The starting design was a 122-residue nanobody that sat against a largely helical patch of an XRE family transcriptional regulator from Termititenax aidoneus, touching it with all three CDRs.

Target sequence: MARAEEHYSPDWQVIKAVGQKIKAARLKKKLSIYKLSIYSGLNYVSISRIENGHKNLTVSTLYDLAKGLKVRAAELLV

Starting nanobody: QVQLQESGGGLVQAGGSLRLSCAVSGSISKLYAMDWYRQAPGKQRELVASLPRYGGANYADSVKGRFTITRDNAKNTVYLQMNSLKPEDTAVYYCHAAELDENLDDVLDEYWGQGTQVTVSS

Folding the sequences together gives this model.
Amino acid sequence: MARAEEHYSPDWQVIKAVGQKIKAARLKKKLSIYKLSIYSGLNYVSISRIENGHKNLTVSTLYDLAKGLKVRAAELLV
Amino acid sequence: QVQLQESGGGLVQAGGSLRLSCAVSGSISKLYAMDWYRQAPGKQRELVASLPRYGGANYADSVKGRFTITRDNAKNTVYLQMNSLKPEDTAVYYCHAAELDENLDDVLDEYWGQGTQVTVSS
Repeated sequence: MARAEEHYSPDWQVIKAVGQKIKAARLKKKLSIYKLSIYSGLNYVSISRIENGHKNLTVSTLYDLAKGLKVRAAELLV
Repeated sequence: QVQLQESGGGLVQAGGSLRLSCAVSGSISKLYAMDWYRQAPGKQRELVASLPRYGGANYADSVKGRFTITRDNAKNTVYLQMNSLKPEDTAVYYCHAAELDENLDDVLDEYWGQGTQVTVSS
């Protein structure tokens, strides 16, 4: 079954918590959101929305952020 | 409210040059960064150049050394100078900007232009 569930609602509490971990990791590294966008290849608007819990992210995006932050992706999970 | 309008696109032979302009309605100084993206047919939109309000410009590896982004605050305009153009530079080019709350790193507004076609013939 490759079909996404039509009624599935993302757990926004988890998404917000992951975003907060990404933001904390970025600030610990003293990186601007702009610099993280350059290192990760992600749009800085998207990073802002992810960090503040306004946008869900794919696993691929999580790994891009981890690479840009030079941390393991597992460190960004809750 | 900010609006972005690109101009300067067109047809150019490989090796040629072209300068894109992005006119900004409203105050350019409140924008966190000004960016150029491009989208070739069948491809995802990709960042080409970015100029933050404070700091130096950044470029995609594919255009580094050939393209230059600059800003003229007095004219409320951002430019993309494109030199040594190649057929693979053929795309619709989009101007992009955003306002962020720098204390919260939270997006206030995001702006896109309508795009301008650049076609580089071999």

Numbering runs sequentially along each chain, with no antibody scheme. Binder Y32, A33, D35, A98 and L100 gathered around target Y44, while Y32 and CDR2 met target Y34. Further along CDR3, D105 and E110 formed salt bridges with target R26 and R49, respectively. The structures here were computed rather than measured, so read every effect on binding as a prediction. Each step made replacements in the best design so far, called the baseline.

## Step 1: Y32F

The binder with Y32F was a weaker predicted hit than the baseline. In CDR1, Y32 had rested against target Y34 and Y44 and hydrogen-bonded to the Y34 backbone. Phenylalanine kept no stable contact, and neighbouring A33 stopped packing against target Y44. The missing hydroxyl may have helped hold the ring in place.

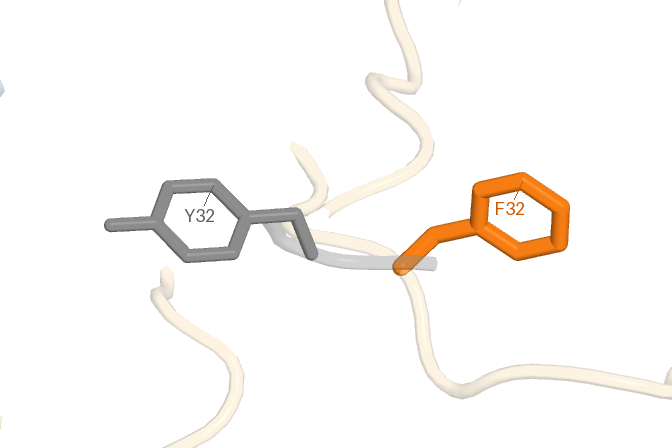
Y32F with the old binder laid onto the new pose, old side chain gray and new orange; target residues, blue in other close-ups, are too distant to draw. The close-ups each come from a single predicted structure, whose polar contacts are dashed; the text follows the consensus of the predictions, so the two can differ.

## Step 2: Y32F/L51F

With Y32F/L51F, predicted binding suffered badly. This time F32 stayed against target Y34 and Y44, though without the hydrogen bond. In CDR2, L51 had only grazed target Y34, and F51 made no lasting contact. Binder S50, L100 and D106 also lost packing, suggesting that the pair disturbed more than its immediate surroundings.

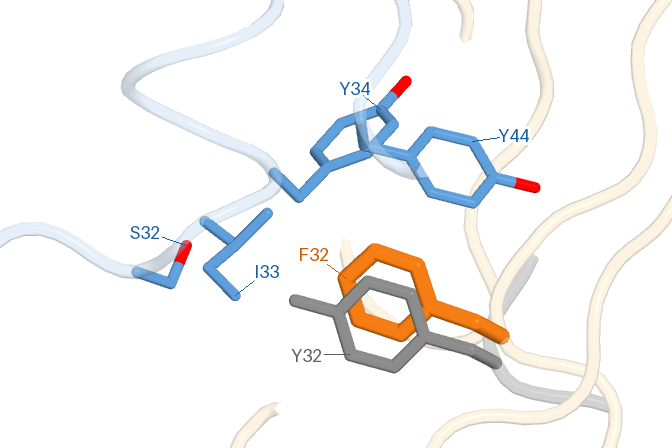
Y32F beside target S32, I33, Y34 and Y44.

## Step 3: Y32W/A97V

After Y32W/A97V, the modelled affinity was much lower. The bulkier W32 lost the tyrosine's hold on target Y34 and Y44, and V97 in CDR3 lost alanine's faint touch on Y44. Binder A33 and S50 shed contacts with those tyrosines too, while binder K64 came near target K35, a potentially repulsive pairing.

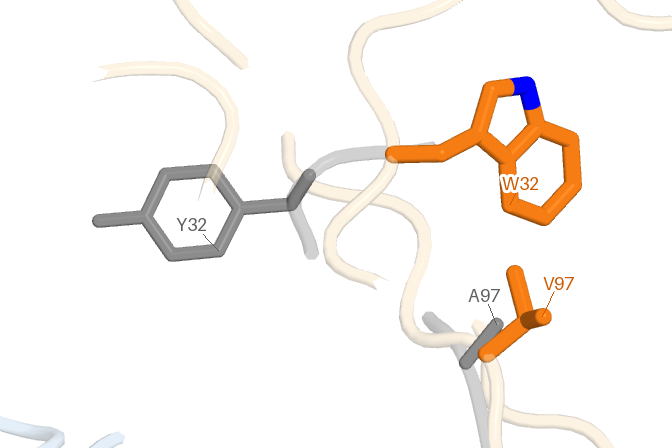
Y32W/A97V with the old binder laid onto the new pose and no target residue near enough to draw.

## Step 4: Y32R/D105T

Against the baseline, the Y32R/D105T variant lost heavily on predicted affinity. It gave up both the aromatic ring at binder position 32 and the CDR3 carboxylate that had paired with target R26. The variant could not be placed reliably, so its new contacts were unknown.

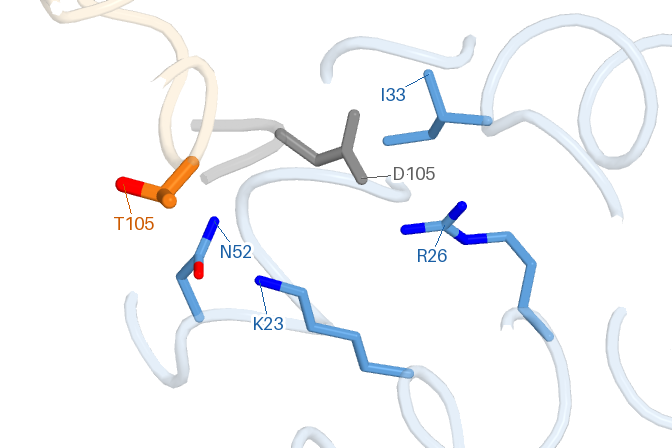
D105T with target K23, R26, I33 and N52.

## Step 5: S50I/L100S

Swapped into the baseline, S50I/L100S impaired computed binding. I50 in CDR2 lay against target Y34 and Y44 but lost serine's hydrogen bonding to Y34, and binder N58 let go of target Y34 and I38. In CDR3, the small, polar S100 gave up leucine's contact with target Y44. New hydrogen bonds from binder D106 to target N52 and H54 apparently did not compensate.

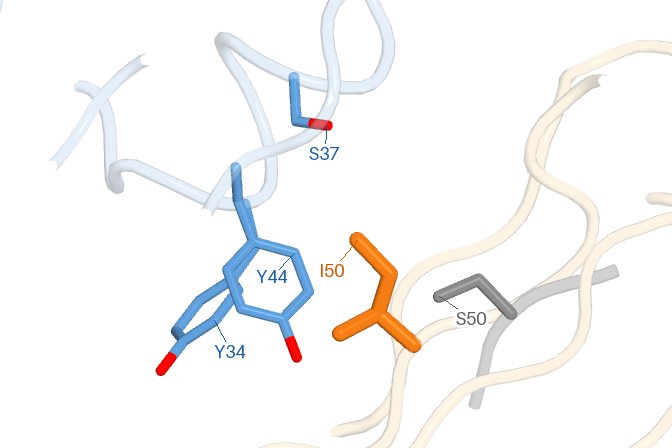
S50I near target Y34, S37 and Y44.

## Step 6: A98G

The binder with A98G was a stronger predicted hit than the baseline. In CDR3, A98 had packed against target Y44, whereas G98 hydrogen-bonded to it through the backbone. Removing the methyl may have let the main chain approach more favorably. Further along the loop, L104 traded its bond to target K23 for a backbone pairing with target I33 and packing against S32. Although binder Y32 came off target Y44, A98G was carried forward.

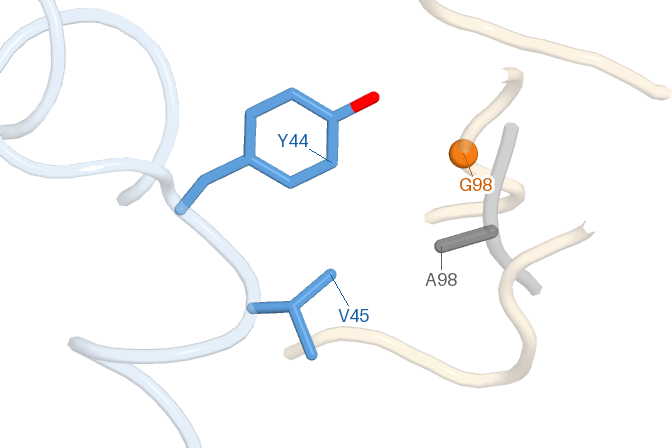
A98G beside target Y44 and V45.

## Step 7: D35Y/P52Y

With D35Y/P52Y, predicted binding improved. In CDR1, D35 had touched and hydrogen-bonded to target Y44; Y35 instead lay against target N43 and bonded to the Y44 backbone. In CDR2, Y52 extended proline's contact with target Y34 to include I38. Binder Y32 regained target Y44, though S50 and N58 lost hydrogen bonds to target Y34.

The larger rings plausibly covered this surface better, but this step alone could not divide the credit. Both joined A98G in the baseline.

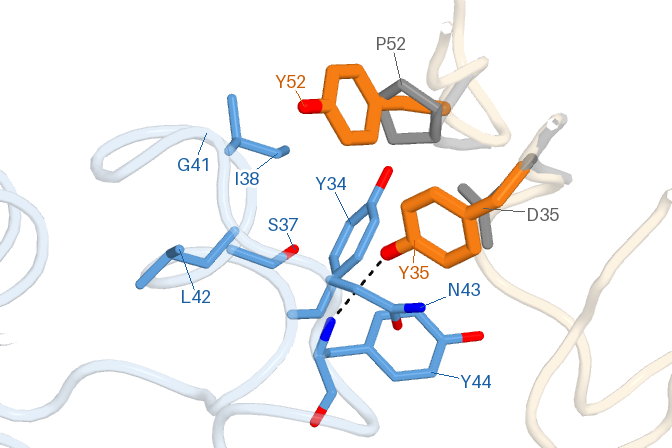
D35Y/P52Y with the old binder laid onto the new pose, showing target Y34, S37, I38, G41, L42, N43 and Y44.

## Step 8: Y35G

After Y35G, the expected affinity was far lower. Glycine removed the side chain that had met target N43 and the Y44 backbone, and no dependable binding arrangement emerged. An empty space at the interface or a looser binder backbone could have been responsible.

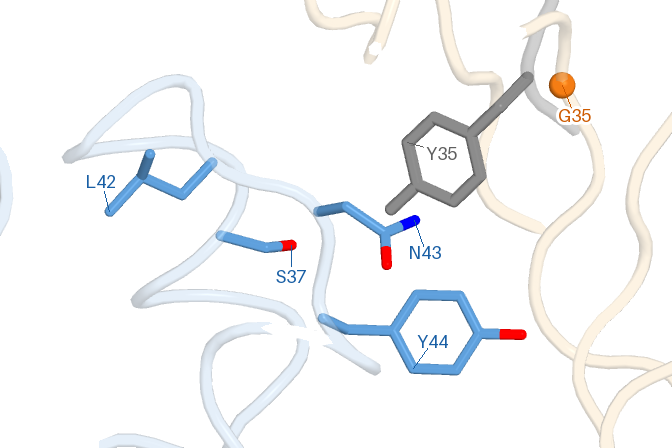
Y35G with target S37, L42, N43 and Y44.

## Step 9: A33F/E110Y

Against the baseline, A33F/E110Y lost by a wide margin on modelled affinity. In CDR1, A33 had sat against target Y44 and bonded to it through the backbone, while E110 in CDR3 had touched target V45. The variant's placement was uncertain. Phenylalanine may have crowded target Y44, but neither replacement was tried alone.

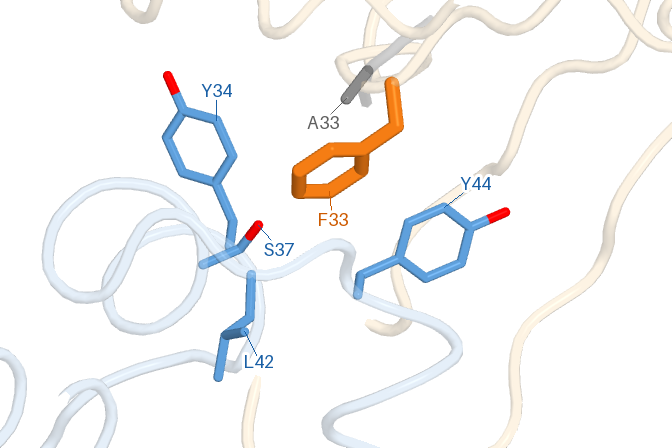
A33F with target Y34, S37, L42 and Y44.

## Step 10: Y32R/L100F

Introduced into the baseline, Y32R/L100F severely impaired predicted binding. R32 still reached target Y34 and Y44, but the binder shifted. L100 had nestled among target I33, Y34 and Y44, whereas the more rigid F100 only brushed I33 and Y44. Backbone hydrogen bonds from binder A33, L104 and D105 also disappeared, suggesting a poorer fit across CDR1 and CDR3.

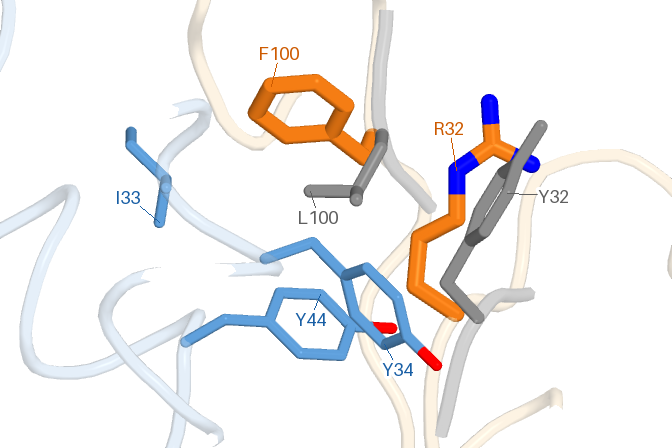
Y32R/L100F near target I33, Y34 and Y44.

## Step 11: Y52P

The binder with Y52P was a weaker computed hit than the baseline. The restored proline touched target I38 but no longer Y34, and binder L100 lost target I33, although binder H96 gained target V45. This reversal isolated a contribution from Y52, probably because its ring could span both Y34 and I38 on the target helix.

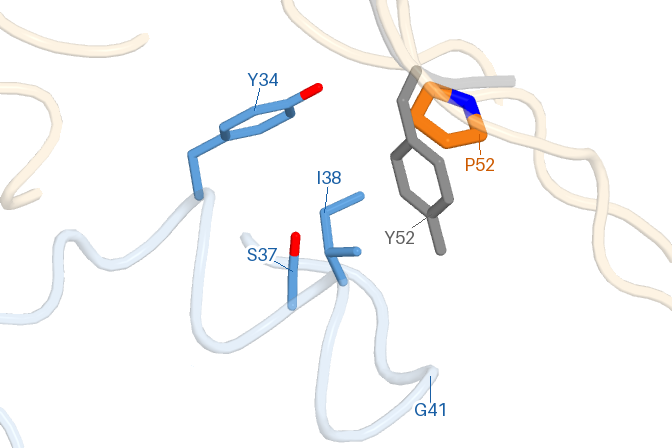
Y52P beside target Y34, S37, I38 and G41.

## Step 12: G98P

With G98P, modelled binding suffered greatly. P98 kept a backbone hydrogen bond to target Y44 and added packing against Y44 and V45. Despite other new bonds, binder D105 lost its backbone bond to target R26, and D106 its bonds to target S48 and N52. Proline's bulk and restricted backbone may have forced CDR3 into a poorer shape, which would fit glycine also outperforming alanine.

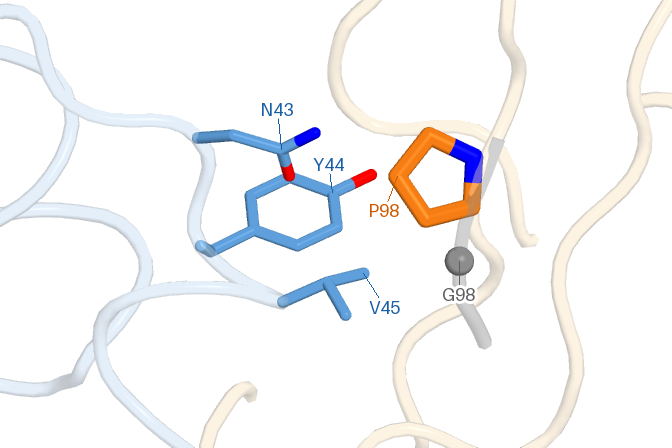
G98P with target N43, Y44 and V45.

## Step 13: Y52W/E110T

After Y52W/E110T, the predicted affinity was lower. W52 kept target Y34 and I38, spread onto S37 and G41, and hydrogen-bonded to S37, while T110 still touched target V45. However, binder L100 lost target I33, and D105 and D106 lost hydrogen bonds to target R26 and N52. Those CDR3 losses may have outweighed the gains, and either replacement could have caused them.

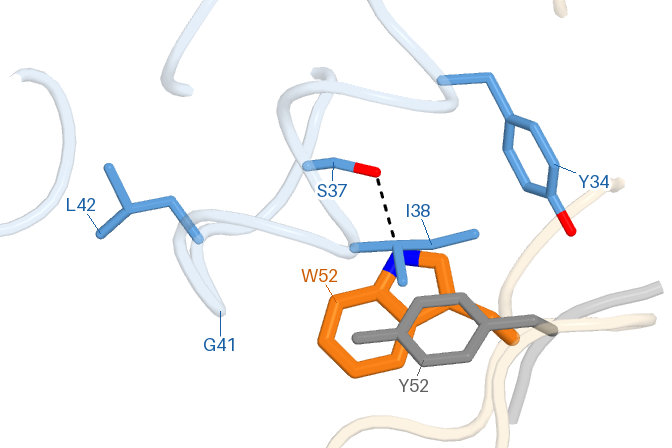
Y52W near target Y34, S37, I38, G41 and L42.

## Step 14: Y32R

Against the baseline, the Y32R variant lost badly on computed affinity. Y32 had lain against target Y34 and Y44, and with arginine there the binder had no reliable placement. Previously tried only in pairs, this replacement was damaging by itself. A flexible, charged chain seemed a poor substitute for tyrosine beside those rings.

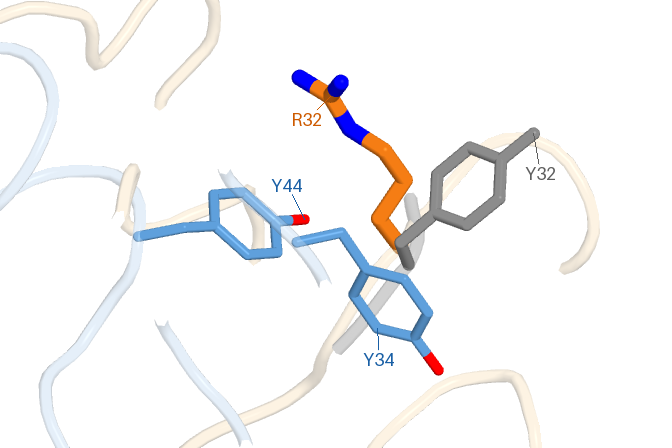
Y32R with the variant laid onto the earlier design's pose, showing target Y34 and Y44.

## Step 15: Y35D

Put into the baseline, Y35D impaired predicted binding. The restored aspartate hydrogen-bonded to target N43 but lacked tyrosine's packing there and its bond to the Y44 backbone. Binder Y37 and H96 lost their own bonds to target N43, perhaps displaced by the aspartate. Together with step 11, this indicated that both tyrosines from step 7 contributed.

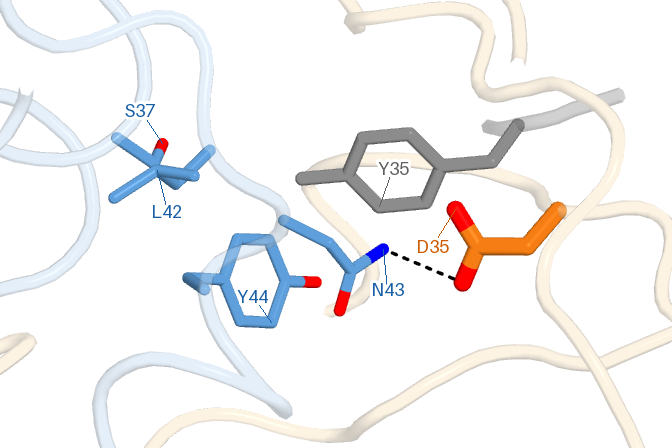
Y35D beside target S37, L42, N43 and Y44.

## Step 16: Y35M

The binder with Y35M was a much weaker predicted hit than the baseline. Methionine still lay against target N43 but made no bond to the Y44 backbone, and binder H96 lost its bond to N43. Since methionine and glycine both cost more than aspartate, side-chain hydrogen bonding appeared to matter here beyond simply filling space.

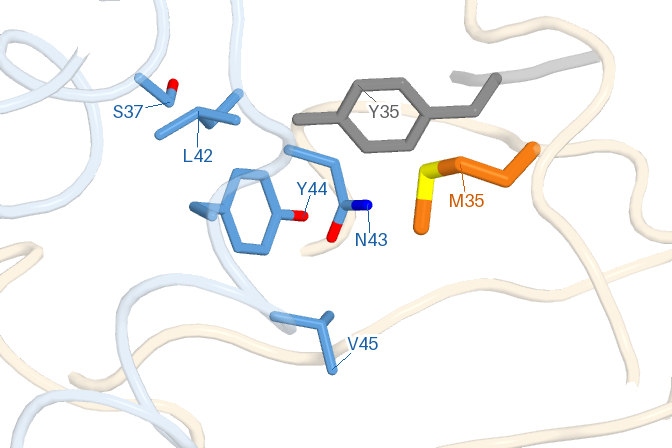
Y35M with target S37, L42, N43, Y44 and V45.

## What the predictions favored

The best design overall was D35Y/P52Y/A98G, the baseline since step 7. It was predicted to bind far better than the start, with a confidently modelled interface.

Final nanobody: QVQLQESGGGLVQAGGSLRLSCAVSGSISKLYAMYWYRQAPGKQRELVASLYRYGGANYADSVKGRFTITRDNAKNTVYLQMNSLKPEDTAVYYCHAGELDENLDDVLDEYWGQGTQVTVSS

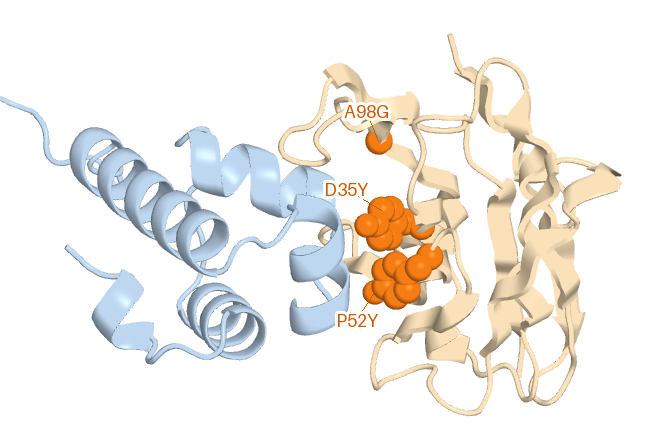
The whole final complex, with the target pale blue, the binder pale orange and the D35Y/P52Y/A98G side chains as orange spheres.

The predictions favored a binder that surrounded target Y44 and covered nearby Y34. Binder position 32 did best as tyrosine, touching both rings. Position 35 also favored tyrosine, combining packing against target N43 with a hydrogen bond to the Y44 backbone. Tyrosine at 52 bridged target Y34 and I38, and glycine at 98 offered a backbone bond to target Y44 without added bulk.

The supporting residues were less directly tested. Small A33 and aliphatic L100 and V107 completed the binder's enclosure of target Y44, while binder Y37 and H96 supplied polar partners for target N43. In CDR3, the L104 backbone paired with target I33, acidic D105 met target R26, and D106 bonded to target S48 and N52.

The predictions argued against replacing the tyrosines at binder positions 32, 35 and 52, especially with arginine at 32 or glycine or methionine at 35, and against proline at 98. Replacements at 33, 100 and 105 also fared poorly, though only tried in pairs. Extra local packing was not favored when it came with the loss of CDR3's hydrogen bonds to target R26 and N52.